# Side-chain chemistry of a minibinder against ribosome-binding factor A

This site on bacterial ribosome-binding factor A mixes conflicting kinds of chemistry. Its helices display hydrophobic side chains among charged ones, while its strands and loops offer polar backbone groups. A binder must cover the oily surfaces without stranding charges or hydrogen-bonding groups away from water.

Target sequence: MAARPMHANPDLAGIWEKPRRRPARVADTIKTEIALLLLRKIKDPRLTQVTITNVSVTDDLAMARVFYSVYEDAAAEEAGQGLLKATGFIRSHLAHVLSMRHVPKLLFLYDESLRRQADMERLFHEIEQEDGSKTD

Starting binder, a 63-residue design with three helices: QSEVERLLASMSTSELREAFRDYQEMMRAVKSSSGDPPDSEARIAALYQYRDDLYRVVKRRAQ

Folding the sequences together gives this model.
């Protein structure tokens, strides 16, 4: 086994070097408030399946990574579009709740679910059965 | 066409399983950390491209 593919792209190389910091209070508040907005105020039908699964915020509070999932993976792209459309409304609400002059920029990222993990395992299983014998 | 996709396409099935596990660990790290300010968006984009390349290679081989 020669080079690992993650090392061939320098943008991948640093991802797991720094798992330490958690600005937990701001991130928890953002997660809760977006979830409440989705439940109570935002009526976009593209967002009815959306669950906010995690939020992480940069140390300088300039960006919040907002991870979301949907019940049906096929709805993930439309949910992302709905979240993008709602970004201004969400940021305006967060400005009030957090009493911040500079609300973090929101980056919505689809949280790949246990279902996608299972789908990949199924594909591997299909490959291994097609080989009709032992794996490599 | 990327170098990452080329490397993935040359791998055995067991190596592809390890590559998928590496992706899962990298995604977990992204979820649990404040990102490094420089290149954080670029690193996340690269991670999603890695996932897409990996899925494409595995799906093609399952065909």
């Amino acid at each position: 086994m020669a080079a690992r593919p993650m090392h061939a792209n320098p943008d991948l190389a640093g991802i797991w070097e720094k798992p330490r910091r958690r600005p937990a209070r701001v991130a928890d508040t953002i997660k809760t408030e977006i979830a409440l907005l989705l439940l109570r105020k935002i009526k976009d039908p593209r967002l009815t399946q959306v669950t906010i699964t995690n939020v992480s915020v940069t140390d300088d509070l300039a960006m919040a990574r907002v991870f979301y999932s949907v019940y049906e993976d096929a709805a993930a792209e439309e949910a992302g579009q709905g979240l993008l459309k709602a970004t201004g409304f969400i940021r305006s609400h967060l400005a009030h709740v957090l009493s911040m002059r500079h609300v973090p920029k929101l980056l919505f990222l689809y949280d790949e679910s246990l279902r996608r993990q299972a789908d990949m395992e199924r594909l591997f299983h299909e490959i291994e059965q097609e080989d009709g014998s032992k794996t490599d | 066409q990327s170098e990452v996709e080329r490397l993935l396409a040359s791998m055995s099935t067991s190596e592809l399983r390890e590559a998928f596990r590496d992706y899962q660990e990298m995604m977990r790290a992204v979820k649990s950390s404040s990102g490094d300010p420089p290149d954080s968006e670029a690193r996340i984009a690269a991670l999603y491209q890695y996932r897409d390349d990996l899925y494409r290679v595995v799906k093609r081989r399952a065909q």

All structures and outcomes here reflect a computational model's view of the interface, not laboratory measurements. Each step mutates the binder and is compared with the parent sequence, the best design up to that point. Mutations carry forward only where stated.

## Step 1: alanine 42 to glutamate, leucine 47 to isoleucine

These helix 3 mutations are predicted to be tolerated, without gain. Ala42 grazes target Asp11, whereas Glu42 finds no steady partner. Leu47 rests against target Leu12 and Ile15, but Ile47 only brushes Leu12, suggesting that this hydrophobic contact can loosen at little cost.

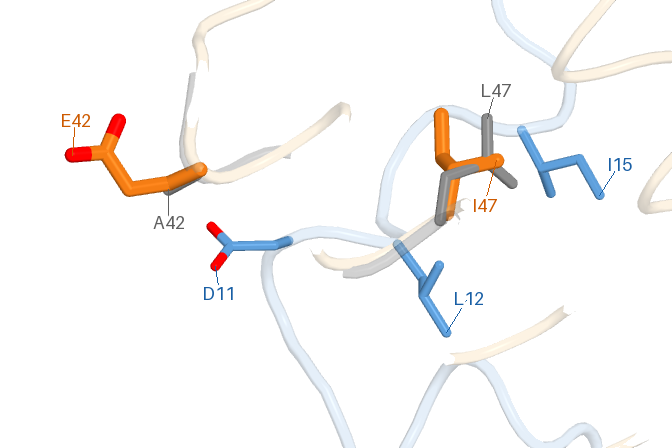
Leucine 47 to isoleucine and alanine 42 to glutamate, with old side chains gray, new ones orange, and target Asp11, Leu12 and Ile15 blue. In every panel, a dashed line is a polar contact in that particular model; a bond that most other predictions lack is treated as absent in the text.

## Step 2: arginine 51 to tyrosine, arginine 61 to leucine

The variant is predicted to bind better and becomes the parent sequence. In helix 3, Arg51 forms a salt bridge with target Glu112 but lies near the like-charged Arg116. Tyr51 instead lies against target Arg116 and Met120 and hydrogen-bonds to the Arg116 backbone. Leu61 keeps its predecessor's contact with target Ile127. Less repulsion and a better hydrophobic match may both contribute, although the binder also shifts position.

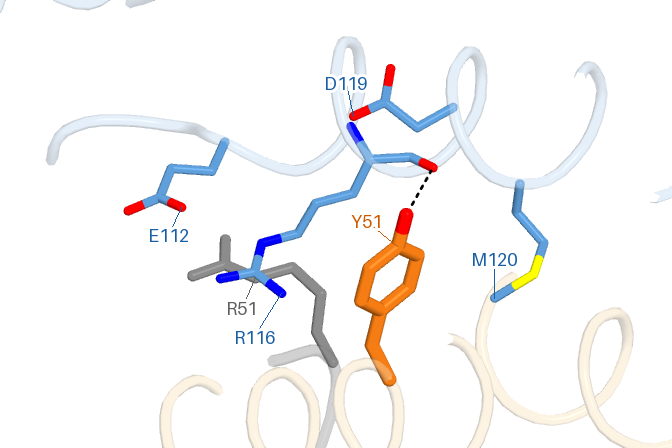
Arginine 51 to tyrosine, with target Glu112, Arg116, Asp119 and Met120.

## Step 3: lysine 31 to methionine, glycine 35 to leucine, tyrosine 48 to asparagine

This combination is predicted to be advantageous and is carried forward. In helix 2, Met31 gives up lysine's salt bridge to target Asp111 and hydrogen bond to Ser113, stays against Phe67, and gains a backbone hydrogen bond to Ser56. Loop residue Leu35 retains glycine's backbone bond to target Arg65 and adds contact with Pro19. In helix 3, Asn48 replaces tyrosine's contacts at target Glu112 and Arg116 with a hydrogen bond to Arg116. Added nonpolar contact may help, but no mutation is isolated.

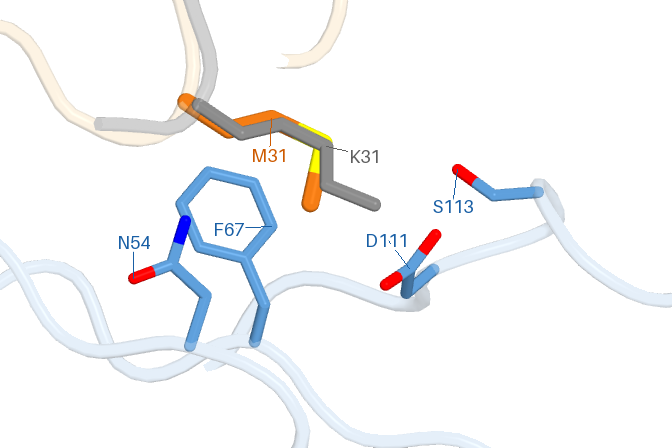
Lysine 31 to methionine, with target Asn54, Phe67, Asp111 and Ser113.

## Step 4: serine 10 to arginine, arginine 17 to lysine

The pair scores level with the parent sequence. Position 10, in helix 1, has no steady target contact either way. In helix 2, Lys17 preserves arginine's contact with target Phe124 and salt bridge to Glu128, losing an apparently dispensable bridge to Glu121.

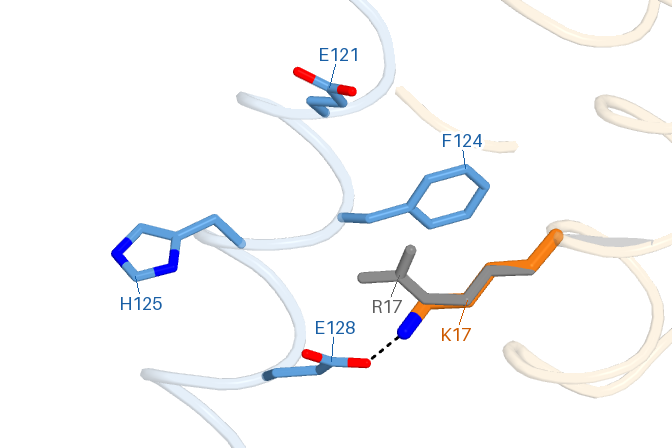
Arginine 17 to lysine, with target Glu121, Phe124, His125 and Glu128.

## Step 5: serine 32 to proline, alanine 46 to glutamate

Together, these mutations are predicted to impair binding. Ser32, late in helix 2, hydrogen-bonds to target Asn54, whereas Pro32 only skims that strand. Neighboring Met31 and Ser34 lose hydrogen bonds to target Ser56 and Asp59. In helix 3, Glu46 presses closer than alanine to target Ile15. Proline's rigid backbone, a charge beside a hydrophobic residue, or both could be responsible.

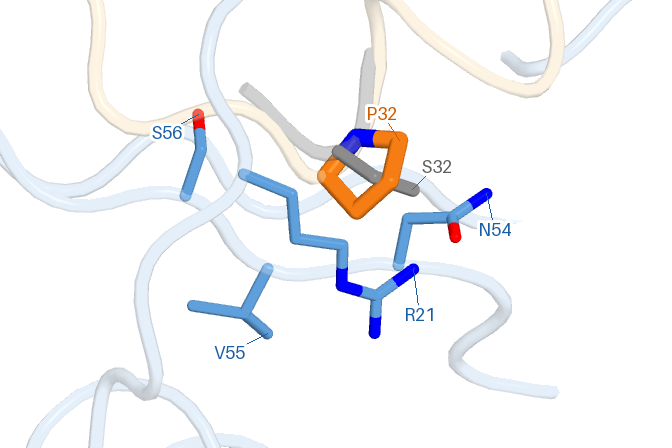
Serine 32 to proline, with target Arg21, Asn54, Val55 and Ser56.

## Step 6: arginine 17 to lysine, tyrosine 50 to phenylalanine

Predicted binding is essentially unchanged. Lys17 behaves as before. In helix 3, Phe50 keeps tyrosine's contacts with target Met6, Leu12 and Trp16 and adds Ile15, suggesting that this hydrophobic patch has little use for the hydroxyl.

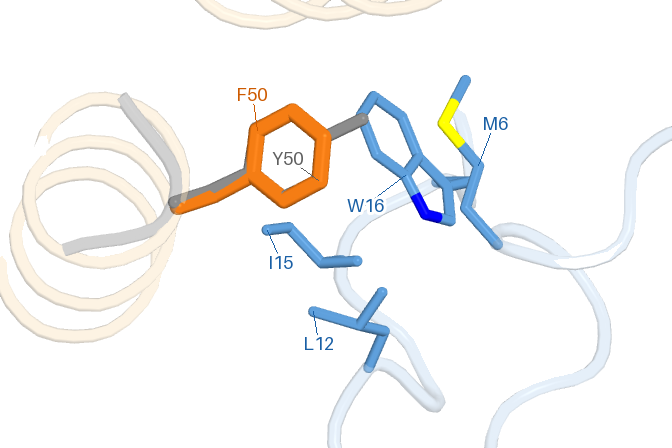
Tyrosine 50 to phenylalanine, with target Met6, Leu12, Ile15 and Trp16.

## Step 7: methionine 11 to phenylalanine, methionine 31 to phenylalanine, serine 33 to alanine

This set is predicted to be damaging. Loop position 11 trades target Met6 for Pro5. Phe31 still meets target Phe67 and Asp111, but its backbone bond moves from Ser56 to Asn54. Loop residue Ala33 keeps target Pro19 yet loses serine's backbone bonds to Ser56 and Arg65. A poorer fit along the target's strands is plausible, though no single mutation can be blamed.

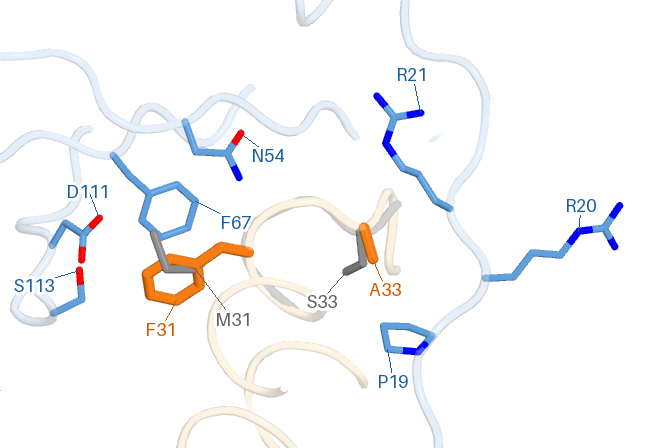
Methionine 31 to phenylalanine and serine 33 to alanine, with target residues including Pro19, Asn54, Phe67 and Asp111.

## Step 8: glutamate 3 to tyrosine, valine 30 to isoleucine

The variant scores about the same as the parent sequence. Tyr3 in helix 1 and Ile30 in helix 2 firm up faint contacts with target Asn9 and Pro19, respectively. Binder Arg43 meanwhile loses target Ile15, which may offset those gains.

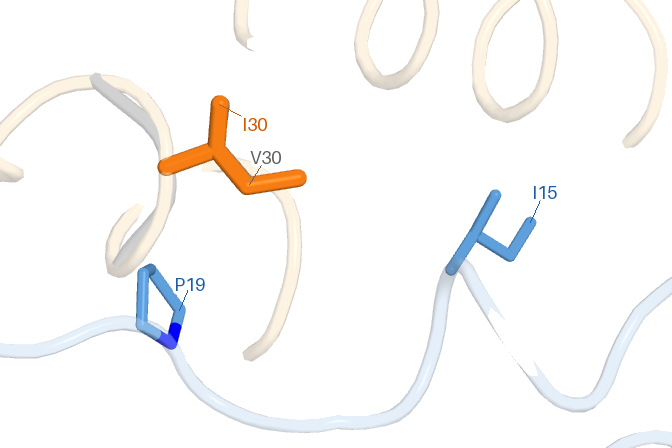
Valine 30 to isoleucine, with target Ile15 and Pro19.

## Step 9: aspartate 22 to glutamate, serine 40 to phenylalanine

These mutations are predicted to improve binding and both enter the parent sequence. In helix 2, Asp22 lies against target Trp16, while Glu22 only grazes Trp16 and Ala3. In helix 3, Ser40 touches target Arg65 alone, whereas Phe40 also reaches Phe67 and Leu109. An aromatic ring plausibly suits this largely nonpolar strand surface, although its effect is not isolated.

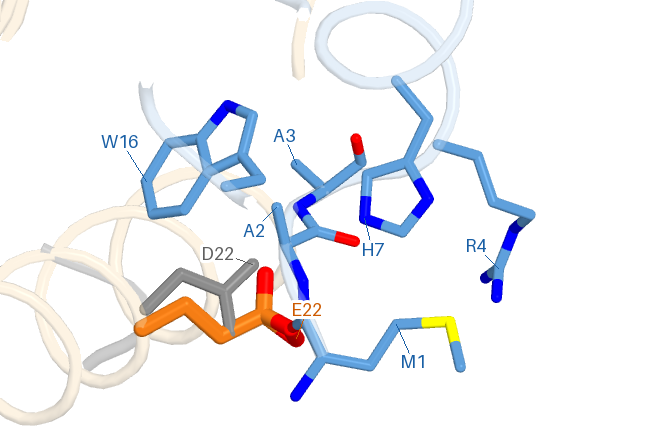
Aspartate 22 to glutamate, with target residues including Ala3, Arg4 and Trp16.

## Step 10: threonine 13 to isoleucine, glutamate 22 to aspartate, glutamine 49 to alanine

The changes are predicted to be tolerated. In helix 2, Ile13 extends threonine's contact with target Phe124 to Ile127, and Asp22 regains target Trp16 and forms a salt bridge with Arg4. Position 49, in helix 3, remains unengaged. The contacts do not explain the lack of gain.

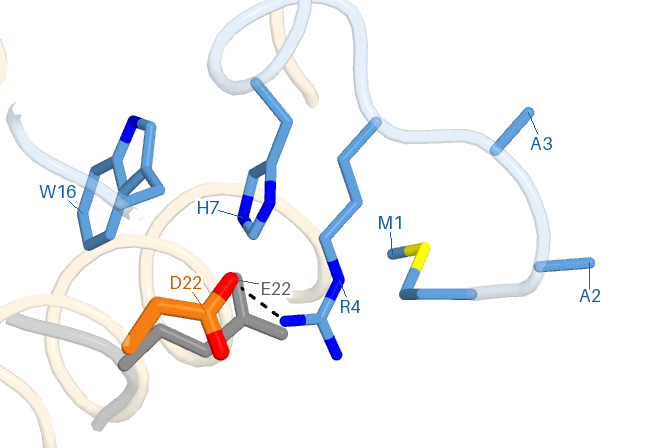
Glutamate 22 to aspartate, with target residues including Arg4 and Trp16.

## Step 11: arginine 17 to leucine, valine 58 to methionine

This variant is predicted to bind neither better nor worse. Leu17 keeps target Phe124 but cannot form the Glu128 salt bridge. In helix 3, Met58 adds target Ile127 to valine's contacts with Met120, Leu123 and Phe124, so loss and gain may balance.

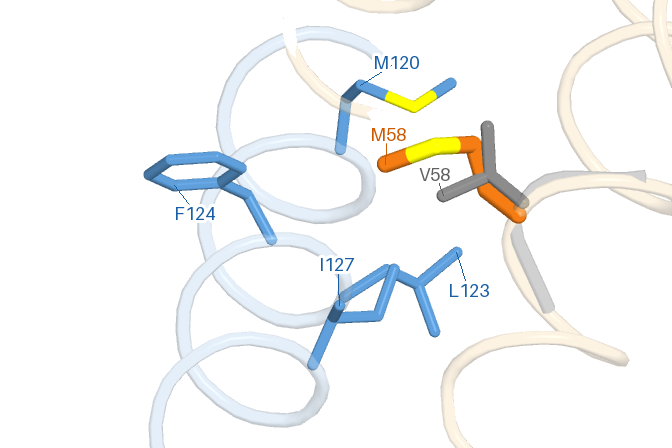
Valine 58 to methionine, with target Met120, Leu123, Phe124 and Ile127.

## Step 12: leucine 16 to tyrosine, glutamate 22 to aspartate

The predicted effect is neutral. In helix 2, Tyr16 meets target Phe124 as leucine does. Asp22 again engages target Arg4 and Trp16 and now hydrogen-bonds to His7, but polar bonds near this terminus may add little because they compete with water.

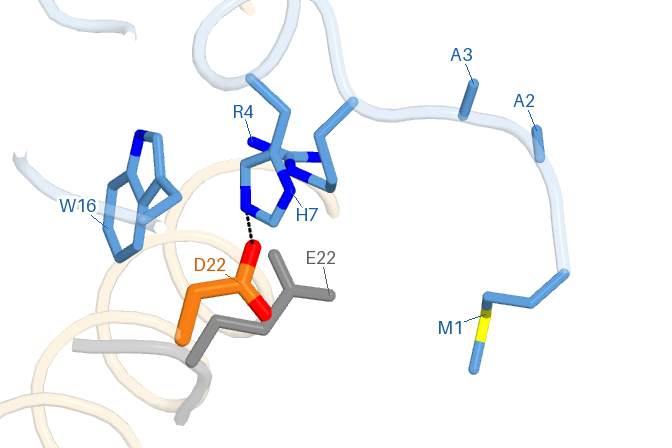
Glutamate 22 to aspartate, with target residues including Arg4, His7 and Trp16.

## Step 13: arginine 17 to aspartate, glutamate 22 to lysine, valine 58 to isoleucine

The design scores on a par with the parent sequence. Asp17 stays against target Phe124 without the Glu128 salt bridge, Lys22 has no steady partner, and Ile58 reproduces valine's contacts. The charges at positions 17 and 22, both reversed here, appear unimportant.

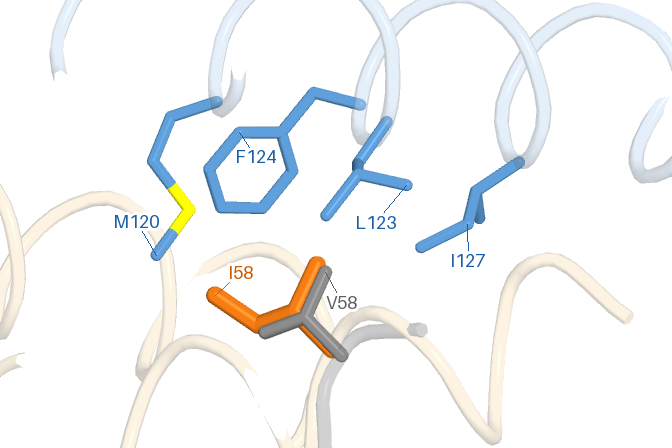
Valine 58 to isoleucine, with target Met120, Leu123, Phe124 and Ile127.

## Step 14: leucine 8 to isoleucine, valine 58 to tryptophan

Both mutations together are predicted to be tolerated. In helix 1, Ile8 retains leucine's contact with target Met6. Bulky Trp58 exchanges target Met120, Leu123 and Phe124 for Ile127. The contacts leave unclear why this costs so little.

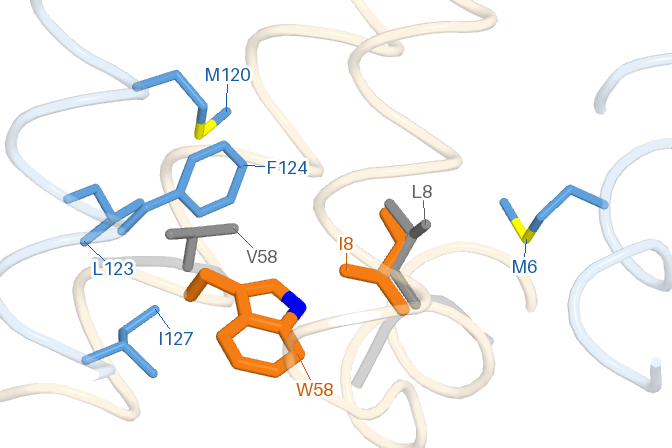
Valine 58 to tryptophan and leucine 8 to isoleucine, with target Met6, Met120, Leu123, Phe124 and Ile127.

## Step 15: serine 32 to glutamate, leucine 54 to methionine, lysine 59 to leucine

Predicted binding holds steady. Glu32 swaps the hydrogen bond to target Asn54 for a salt bridge with Arg21, so serine itself seems unnecessary. In helix 3, Met54 and Leu59 preserve contacts with target Met120 and Leu123, respectively.

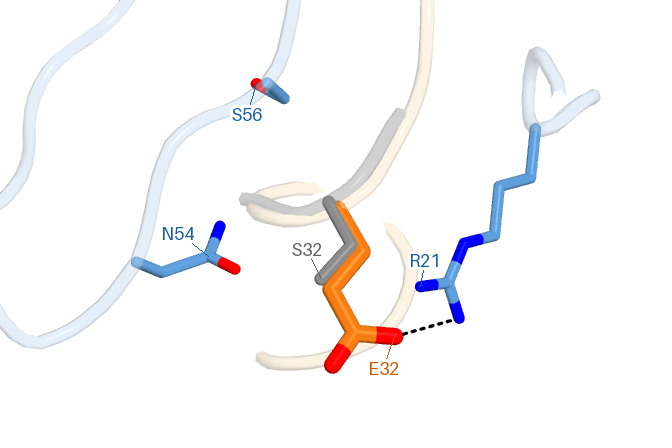
Serine 32 to glutamate, with target Arg21, Asn54 and Ser56.

## Step 16: arginine 17 to lysine, valine 30 to leucine

The pair scores close to the parent sequence. Lys17 maintains arginine's contacts with target Phe124 and Glu128. Leu30 touches target Pro19 more lightly than valine does, suggesting that a snug fit here is not critical.

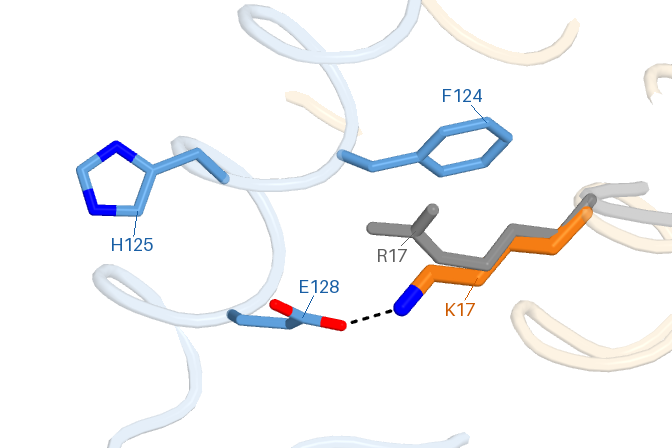
Arginine 17 to lysine, with target Phe124, His125 and Glu128.

## The final design

The best design comes from step 9 and combines the mutations of steps 2, 3 and 9. It is predicted to bind far better than the starting binder, and its interface is modelled with confidence.

Final sequence: QSEVERLLASMSTSELREAFREYQEMMRAVMSSSLDPPDFEARIAALNQYYDDLYRVVKRLAQ

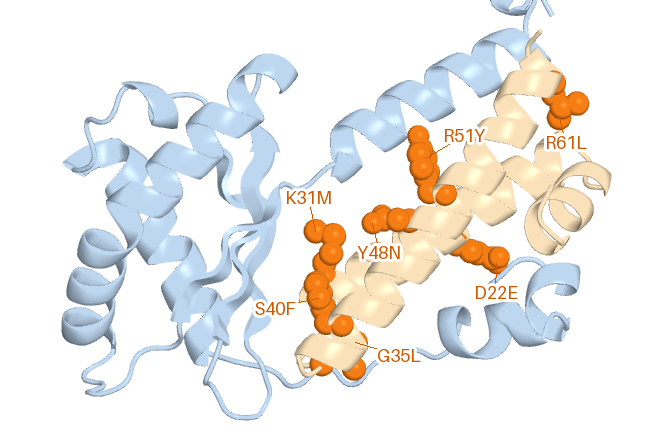
The final complex, with the target pale blue, the binder pale orange, and side chains that differ from the start as orange spheres.

## What the target wants from a binder

The predictions favor nonpolar coverage of three regions. The target helix bearing Met120, Leu123, Phe124 and Ile127 is met by binder Phe20, Tyr51, Tyr55 and Leu61, with varied hydrophobic residues accepted at 54 and 58. Target Met6, Leu12 and Trp16 suit an aromatic ring at binder position 50. The target's strands around Phe67 and Leu109 take binder Met31 and Phe40, while Leu35 covers the target's Pro19 loop.

The favored polar contacts are hydrogen bonds from binder residues 31 to 35, largely through their backbone, and from binder Tyr23 and Asn48 to target Arg116. Salt bridges at binder positions 17 and 22 appear optional, and extra bulk alone is no guarantee of a predicted gain.

The predictions argue against a positive charge at binder position 51, beside target Arg116. They also disfavor Pro32 with Glu46, and Phe31 with Ala33 and Phe11, combinations that both disturb hydrogen bonding along the target's strands. Because every step combines mutations, these preferences are inferences rather than effects established for single residues.